Side-chain edits in a minibinder against a Frankiaceae phosphatase-domain protein

The target was a tyrosine-specific protein phosphatase domain-containing protein from Frankiaceae: MTSLTDPTEAAGAGSAPPLEAPAPPDVAGLVNLRDVGGMTTADGRRTRPGVLYRSEMPKVGDRPPPASTTWPPRTVIDLRSAVERGPDPHPLAALGAEIRVFPLLGDDAAPGRHTVASGAMEAGLQALYVAMVEHAAPQLAGIVDVVAEAPGPVLVHCAAGKDRTGVTIAVLLRLAGVVERDVLDDYAATEQNMRGVIKRLKGHALLPGVSDPERGRELVKTSVAAAEAVIATTDAHPGGVVGWVRDHGAREDSIRRWRERILA

The starting design was an 81-residue, three-helix minibinder: MTFEELVERAERRIREKYGELIKSLNKSEKKVIGLLKALMLLQLFAGWLMTDDDEELEKFADKVMDEFDKAVKEFLEERKR

Predicted starting complex, target first:
């Protein structure tokens, strides 16, 4: 007995023309999609499955995830800049998802605000992530309000689902009280998926920066130290991560409602 | 277009427009420019992942560079004090 996959769809991948059908099974669907359910809080609770997902950029024609995943999400948080989004509708809007845009990079992440670099004077990915958090702090605070109120499941994504998504998910999980180890483990899990993300989005698995392998590796690797720096930055703020999101505009009741929603 | 070619295009534009300015900056200010360049690289990588059309990618890169120019201008306005 083979997989529970529809035999017509499997056979159709080899015989159905691409013009009429979703992408063939060999180009598949999301490869960096995860449910952040089942993570542990310091007070012994766990995050609920079916509430918060993360991924790379969805594409038109993506095969849906396995039936155990509630899909499509009801709400999508798109972290991409206006330049990245372009004029086309979001692929999941056609499936009924409400698209909420919260850019973390570029001018539209902080319109009319100067770029802040004070806490990001250190080198490397640590400095980059801390700068991203500081630059887009009001966007991150607005995301807290969305995950507290909007119909779930909620999907958070950027292009690759690594950096902007990693920062956002880390803040949301720490706000819920998820232990740092589980947050870092989830962030690091992206690294094993990056070749698949590149293959899916570019059509080949070649790493960027072939003539400079160090640059290419930085774009596809995770850095636990960079994620730690984000957590440390928000923890060091008066009132911790709760104070941090509140001071940047999150509504007081959103934090409570987020915890109620995400914790079993 | 390879990502290396995309990056070189952006770095050449920075050298041509800001090379003399960057030489005049102190160590701390150079770090700010370095960080803005790193943020730009993340955006360029995102665009490179999303399209194989060279004309679209070049237009995307130009827009990313316009945002970089704006950030540098804002940084320079702040340092005037």

The site combined a hydrophobic surface, including target L128, I198 and L201, with charged residues such as E84, K202 and R215. Binder helix 2 supplied most of the packing, supported by helices 1 and 3. All structures and binding outcomes described here were computed rather than measured.

According to the prediction, K31V in helix 2 with K63Y in helix 3 made the binder worse at holding the target than the start, which remained the working design. The lysines had lain against target M121 and V83, respectively. The variant could not be placed reliably, and the loss could not be assigned to either edit.

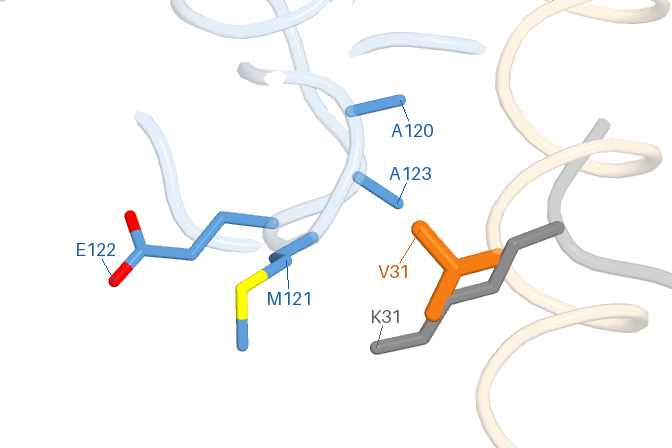
Binder K31V near target M121 and E122, with the old side chain gray, the new one orange and target residues blue. In every panel, a dashed line is a polar contact in that particular model; the description keeps to bonds found in a majority of the models.

Modeling suggested that L49K greatly loosened binding. In helix 2, L49 had nestled against target A160, I198 and L201. No dependable pose emerged, but the likely cost was burying a charge among nonpolar side chains.

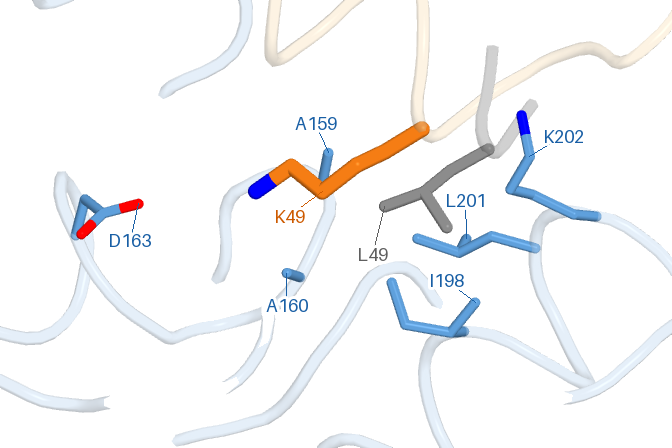
Binder L49K near target A160, I198 and L201.

Our calculations indicated that W48T with E74Y strongly disfavored complex formation. W48 in helix 2 had rested against target K202 and P208, and E74 in helix 3 against H114. Losing the broad indole ring may have mattered, although the edits were not separated and the new pose was uncertain.

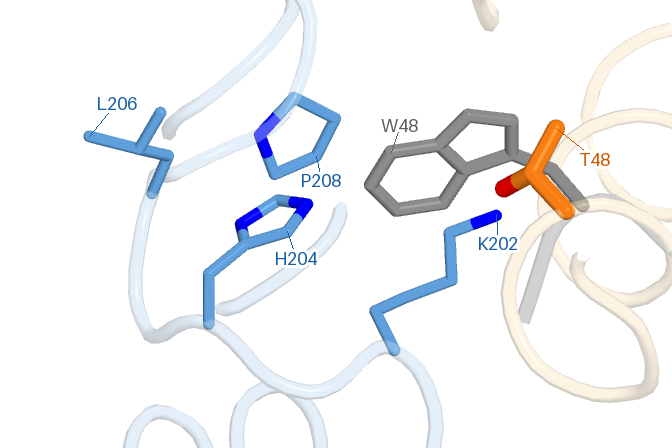
Binder W48T, overlaid on the earlier pose, near target K202 and P208.

W48Q with L49T was predicted to make the binder much worse at holding the target. Smaller, polar side chains replaced both neighbors, probably sacrificing their packing around target I198, L201 and P208. The model gave no trustworthy placement.

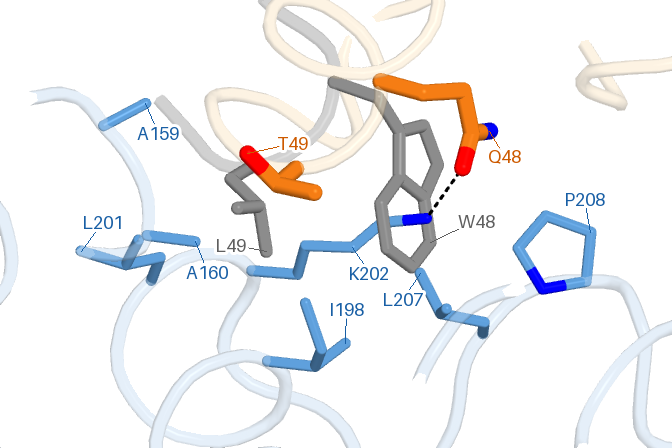
Binder W48Q and L49T near target I198, L201, K202 and P208.

The modeled complex suggested that E11R in helix 1 left binding about the same. A salt bridge to target R215 gave way to a glancing contact with S211, and binder E74 left target H114. The bridge therefore appeared dispensable.

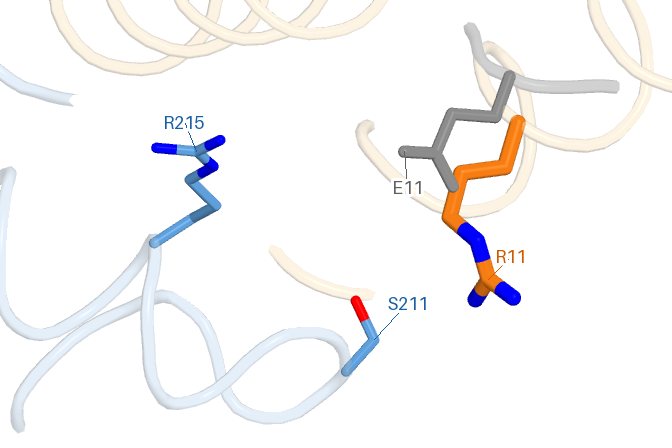
Binder E11R near target S211 and R215.

Our calculations indicated that L36V with E74K was roughly neutral toward complex formation. L36 in helix 2 had lacked a stable contact, and valine only grazed target P111. Position 74 lost its packing against target H114, suggesting that this contact contributed little.

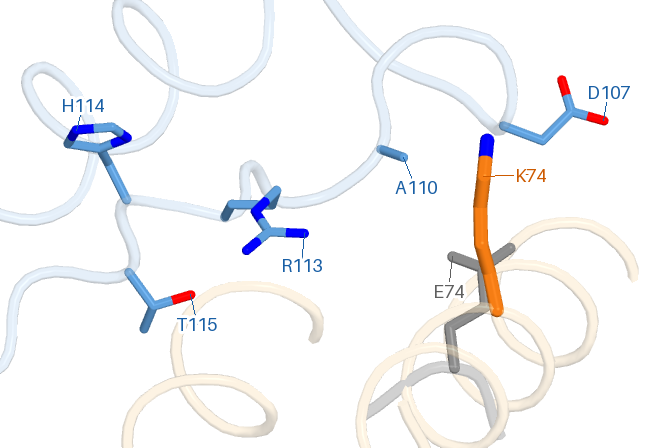
Binder E74K near target D107, R113 and H114.

According to the prediction, E11K made the binder no better or worse at holding the target. Like arginine, lysine gave up the bridge to target R215 and merely brushed S211, while binder E4 lost a hydrogen bond to the S211 backbone. The starting sequence was still the working design.

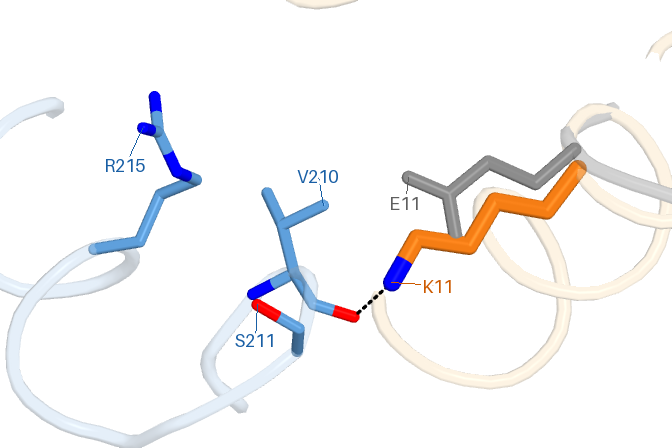
Binder E11K near target S211 and R215.

The modeled complex suggested that M50Q, at the end of helix 2, tightened binding. Methionine had leaned on target M57. Glutamine kept that contact, reached A159 and hydrogen-bonded to R80 and E84. Its amide can both donate and accept hydrogen bonds, which probably suited these oppositely charged target residues. The pose shifted, separating binder K70 from target D107 and binder E74 from target H114. This variant became the working design.

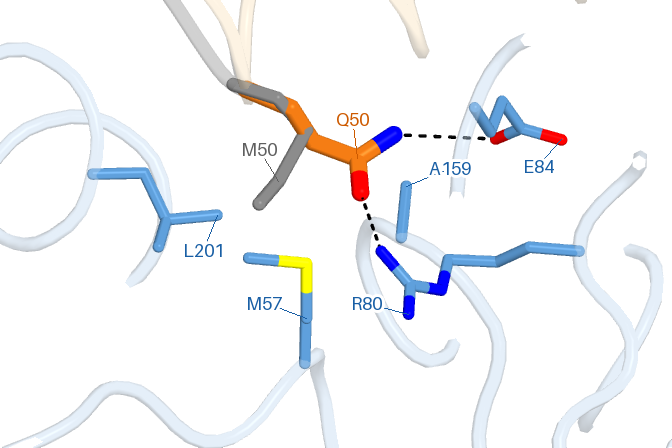
Binder M50Q near target M57, R80, E84 and A159.

Our calculations indicated that E4W in helix 1 with G34A in helix 2 disfavored complex formation relative to the new working design. E4 had lain against target G209 and V210, whereas tryptophan met R215. Position 34 had no stable contact in either form. In the shifted pose, binder W48 lost target P208 and binder Q50 lost target A159, perhaps outweighing a new salt bridge from binder E74 to target R113.

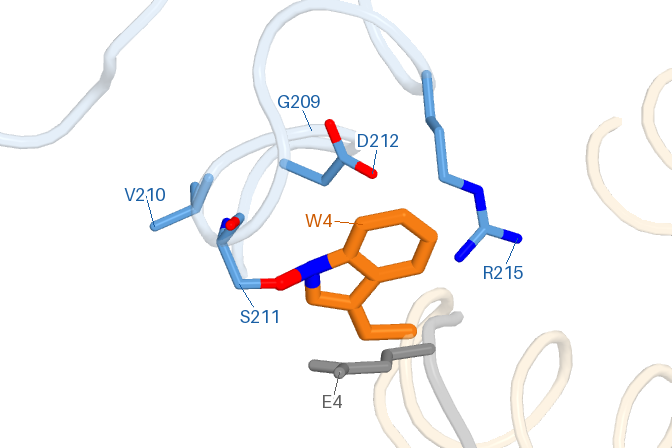
Binder E4W near target G209, V210 and R215.

L39S in helix 2 with L76E in helix 3 left the predicted hold on the target about the same. Serine barely reached target L105 and L128, where leucine had packed, and position 76 made no lasting contact. Binder F45 and W48 exchanged some contacts as the pose moved, which may have compensated. The edits were not kept.

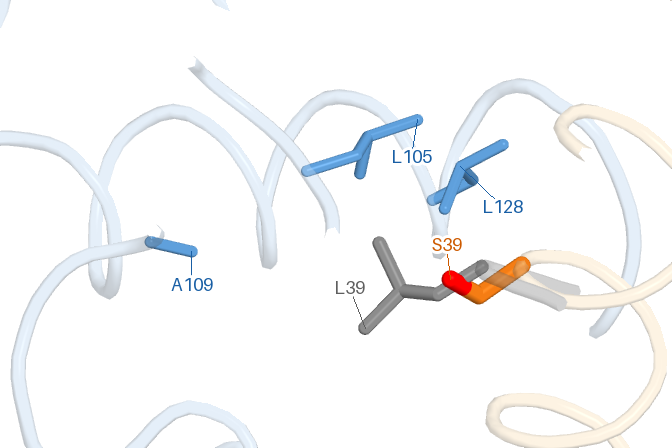
Binder L39S near target L105 and L128.

Modeling suggested that L35E with F45L, both in helix 2, greatly loosened binding. L35 had covered target A127 and L128, while F45 had spanned M194, I198, L207 and L219. The variant had no reliable pose. A carboxylate on nonpolar surface, the loss of the aromatic ring, or both could have been responsible.

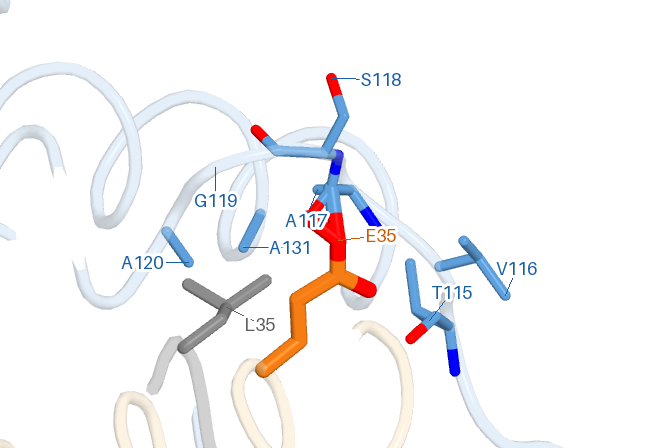
Binder L35E near target V116, A120 and A131.

Our calculations indicated that G34M with W48Y disfavored complex formation. M34 found no steady partner. Tyrosine preserved the packing and backbone hydrogen bond with target K202 but lost L207 and P208, suggesting that its smaller ring covered too little surface. The pose also moved, thinning the contacts of binder L35, L49 and Q50.

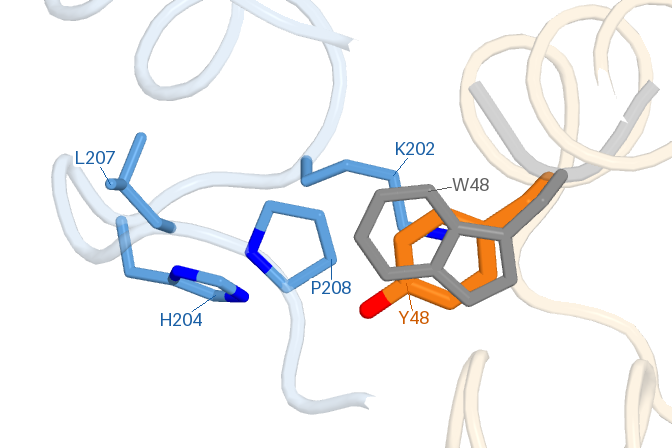
Binder W48Y near target K202, L207 and P208.

According to the prediction, T51I with K73D made the binder better at holding the target, and both edits entered the working design. Position 51, in the loop after helix 2, kept its backbone hydrogen bond to target K202. Position 73 in helix 3 had no stable contact before or after. The contacts did not explain the gain.

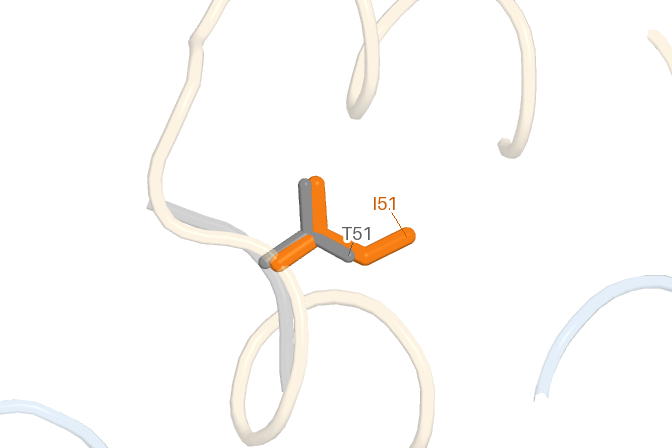
Binder T51I, with no target residue close enough to be drawn.

The modeled complex suggested that F75A with E78H, both in helix 3, did not appreciably change binding. Neither residue at position 75 engaged the target, and histidine gave up only a faint contact with target H114. The working design was retained.

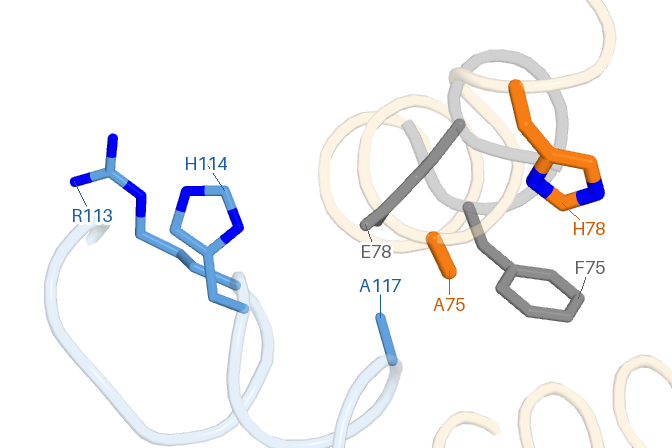
Binder F75A and E78H near target R113, H114 and A117.

Our calculations indicated that V32M with W48N strongly disfavored complex formation. Position 32 in helix 2 still rested on target V116. Asparagine kept the backbone hydrogen bond to target K202 but lost the tryptophan's packing against I198, K202 and H204. That loss was the likelier cause, and new polar contacts from binder E4 and K70 did not make up for it.

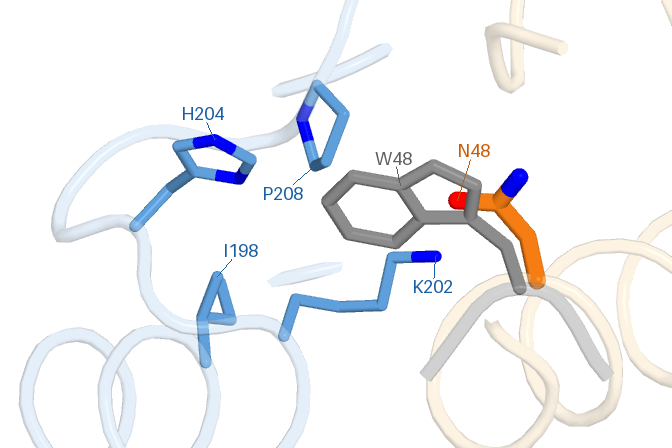
Binder W48N near target I198, K202 and H204.

F60Q in helix 3 was predicted to make the binder worse at holding the target. Phenylalanine had covered target V83 and E84, whereas glutamine met only V83. The flat ring apparently fitted this surface better, even though binder L35 and W48 gained contacts in the variant.

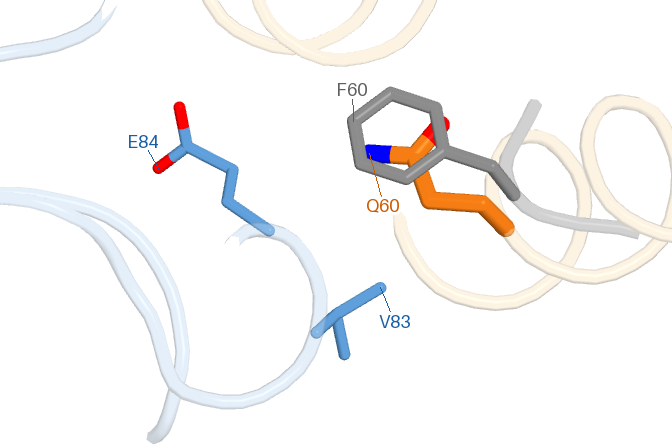
Binder F60Q near target V83 and E84.

The modeled complex suggested that K17E with A38L tightened binding, and both were carried forward. Position 17 in helix 1 had no steady contact in either form. In helix 2, A38 had only grazed target L128, whereas leucine packed against G124, L125, L128 and E218. Binder L42 meanwhile traded target L105 and D163 for L219. Filling space beside the target leucines was the likely benefit, although a charge effect from K17E could not be excluded.

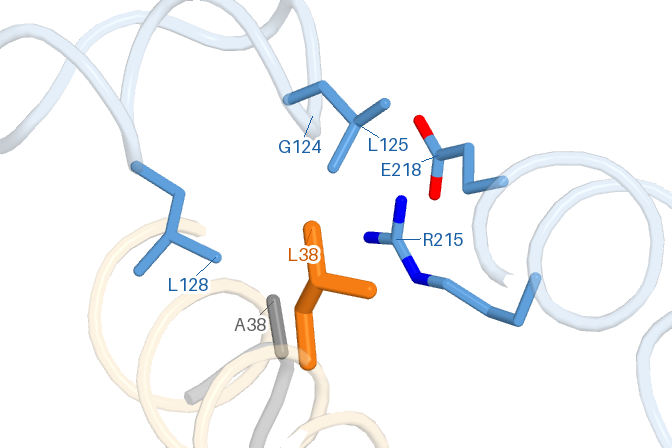
Binder A38L near target G124, L125, L128 and E218.

The best design overall carried K17E, A38L, M50Q, T51I and K73D, and was predicted to bind far better than the start, with a confidently modeled interface: MTFEELVERAERRIREEYGELIKSLNKSEKKVIGLLKLLMLLQLFAGWLQIDDDEELEKFADKVMDEFDKAVDEFLEERKR

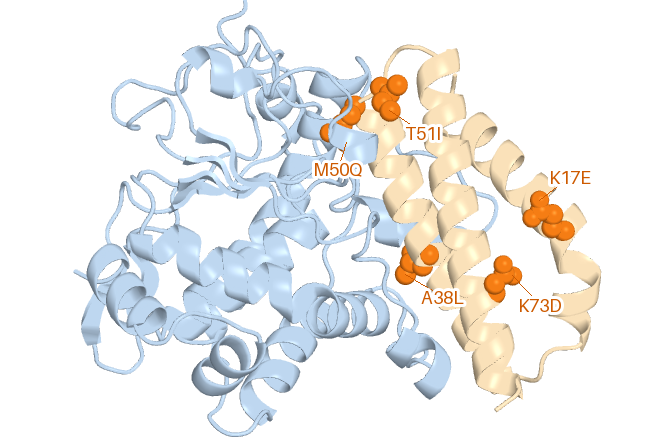
The final complex, with the target pale blue, the binder pale orange and side chains that differ from the start as orange spheres.

The predictions favored a largely hydrophobic face on binder helix 2, with L35 and L38 around target L128, F45 against I198 and L219, W48 against K202 and H204, and L49 against A160, I198 and L201. They also favored an amide at binder position 50, bonding to target R80 and E84, and an aromatic ring at position 60, covering target V83 and E84. Single edits supported the choices at 49, 50 and 60; the others rested on paired edits, as did the unexplained benefit of I51 with D73.

The changes to avoid, by these predictions, were a positive charge at binder position 49, a polar replacement for F60, L35E combined with F45L, and probably any smaller residue at 48, especially a nonaromatic one. Binder positions 11, 36, 39, 75, 76 and 78 tolerated the substitutions tried.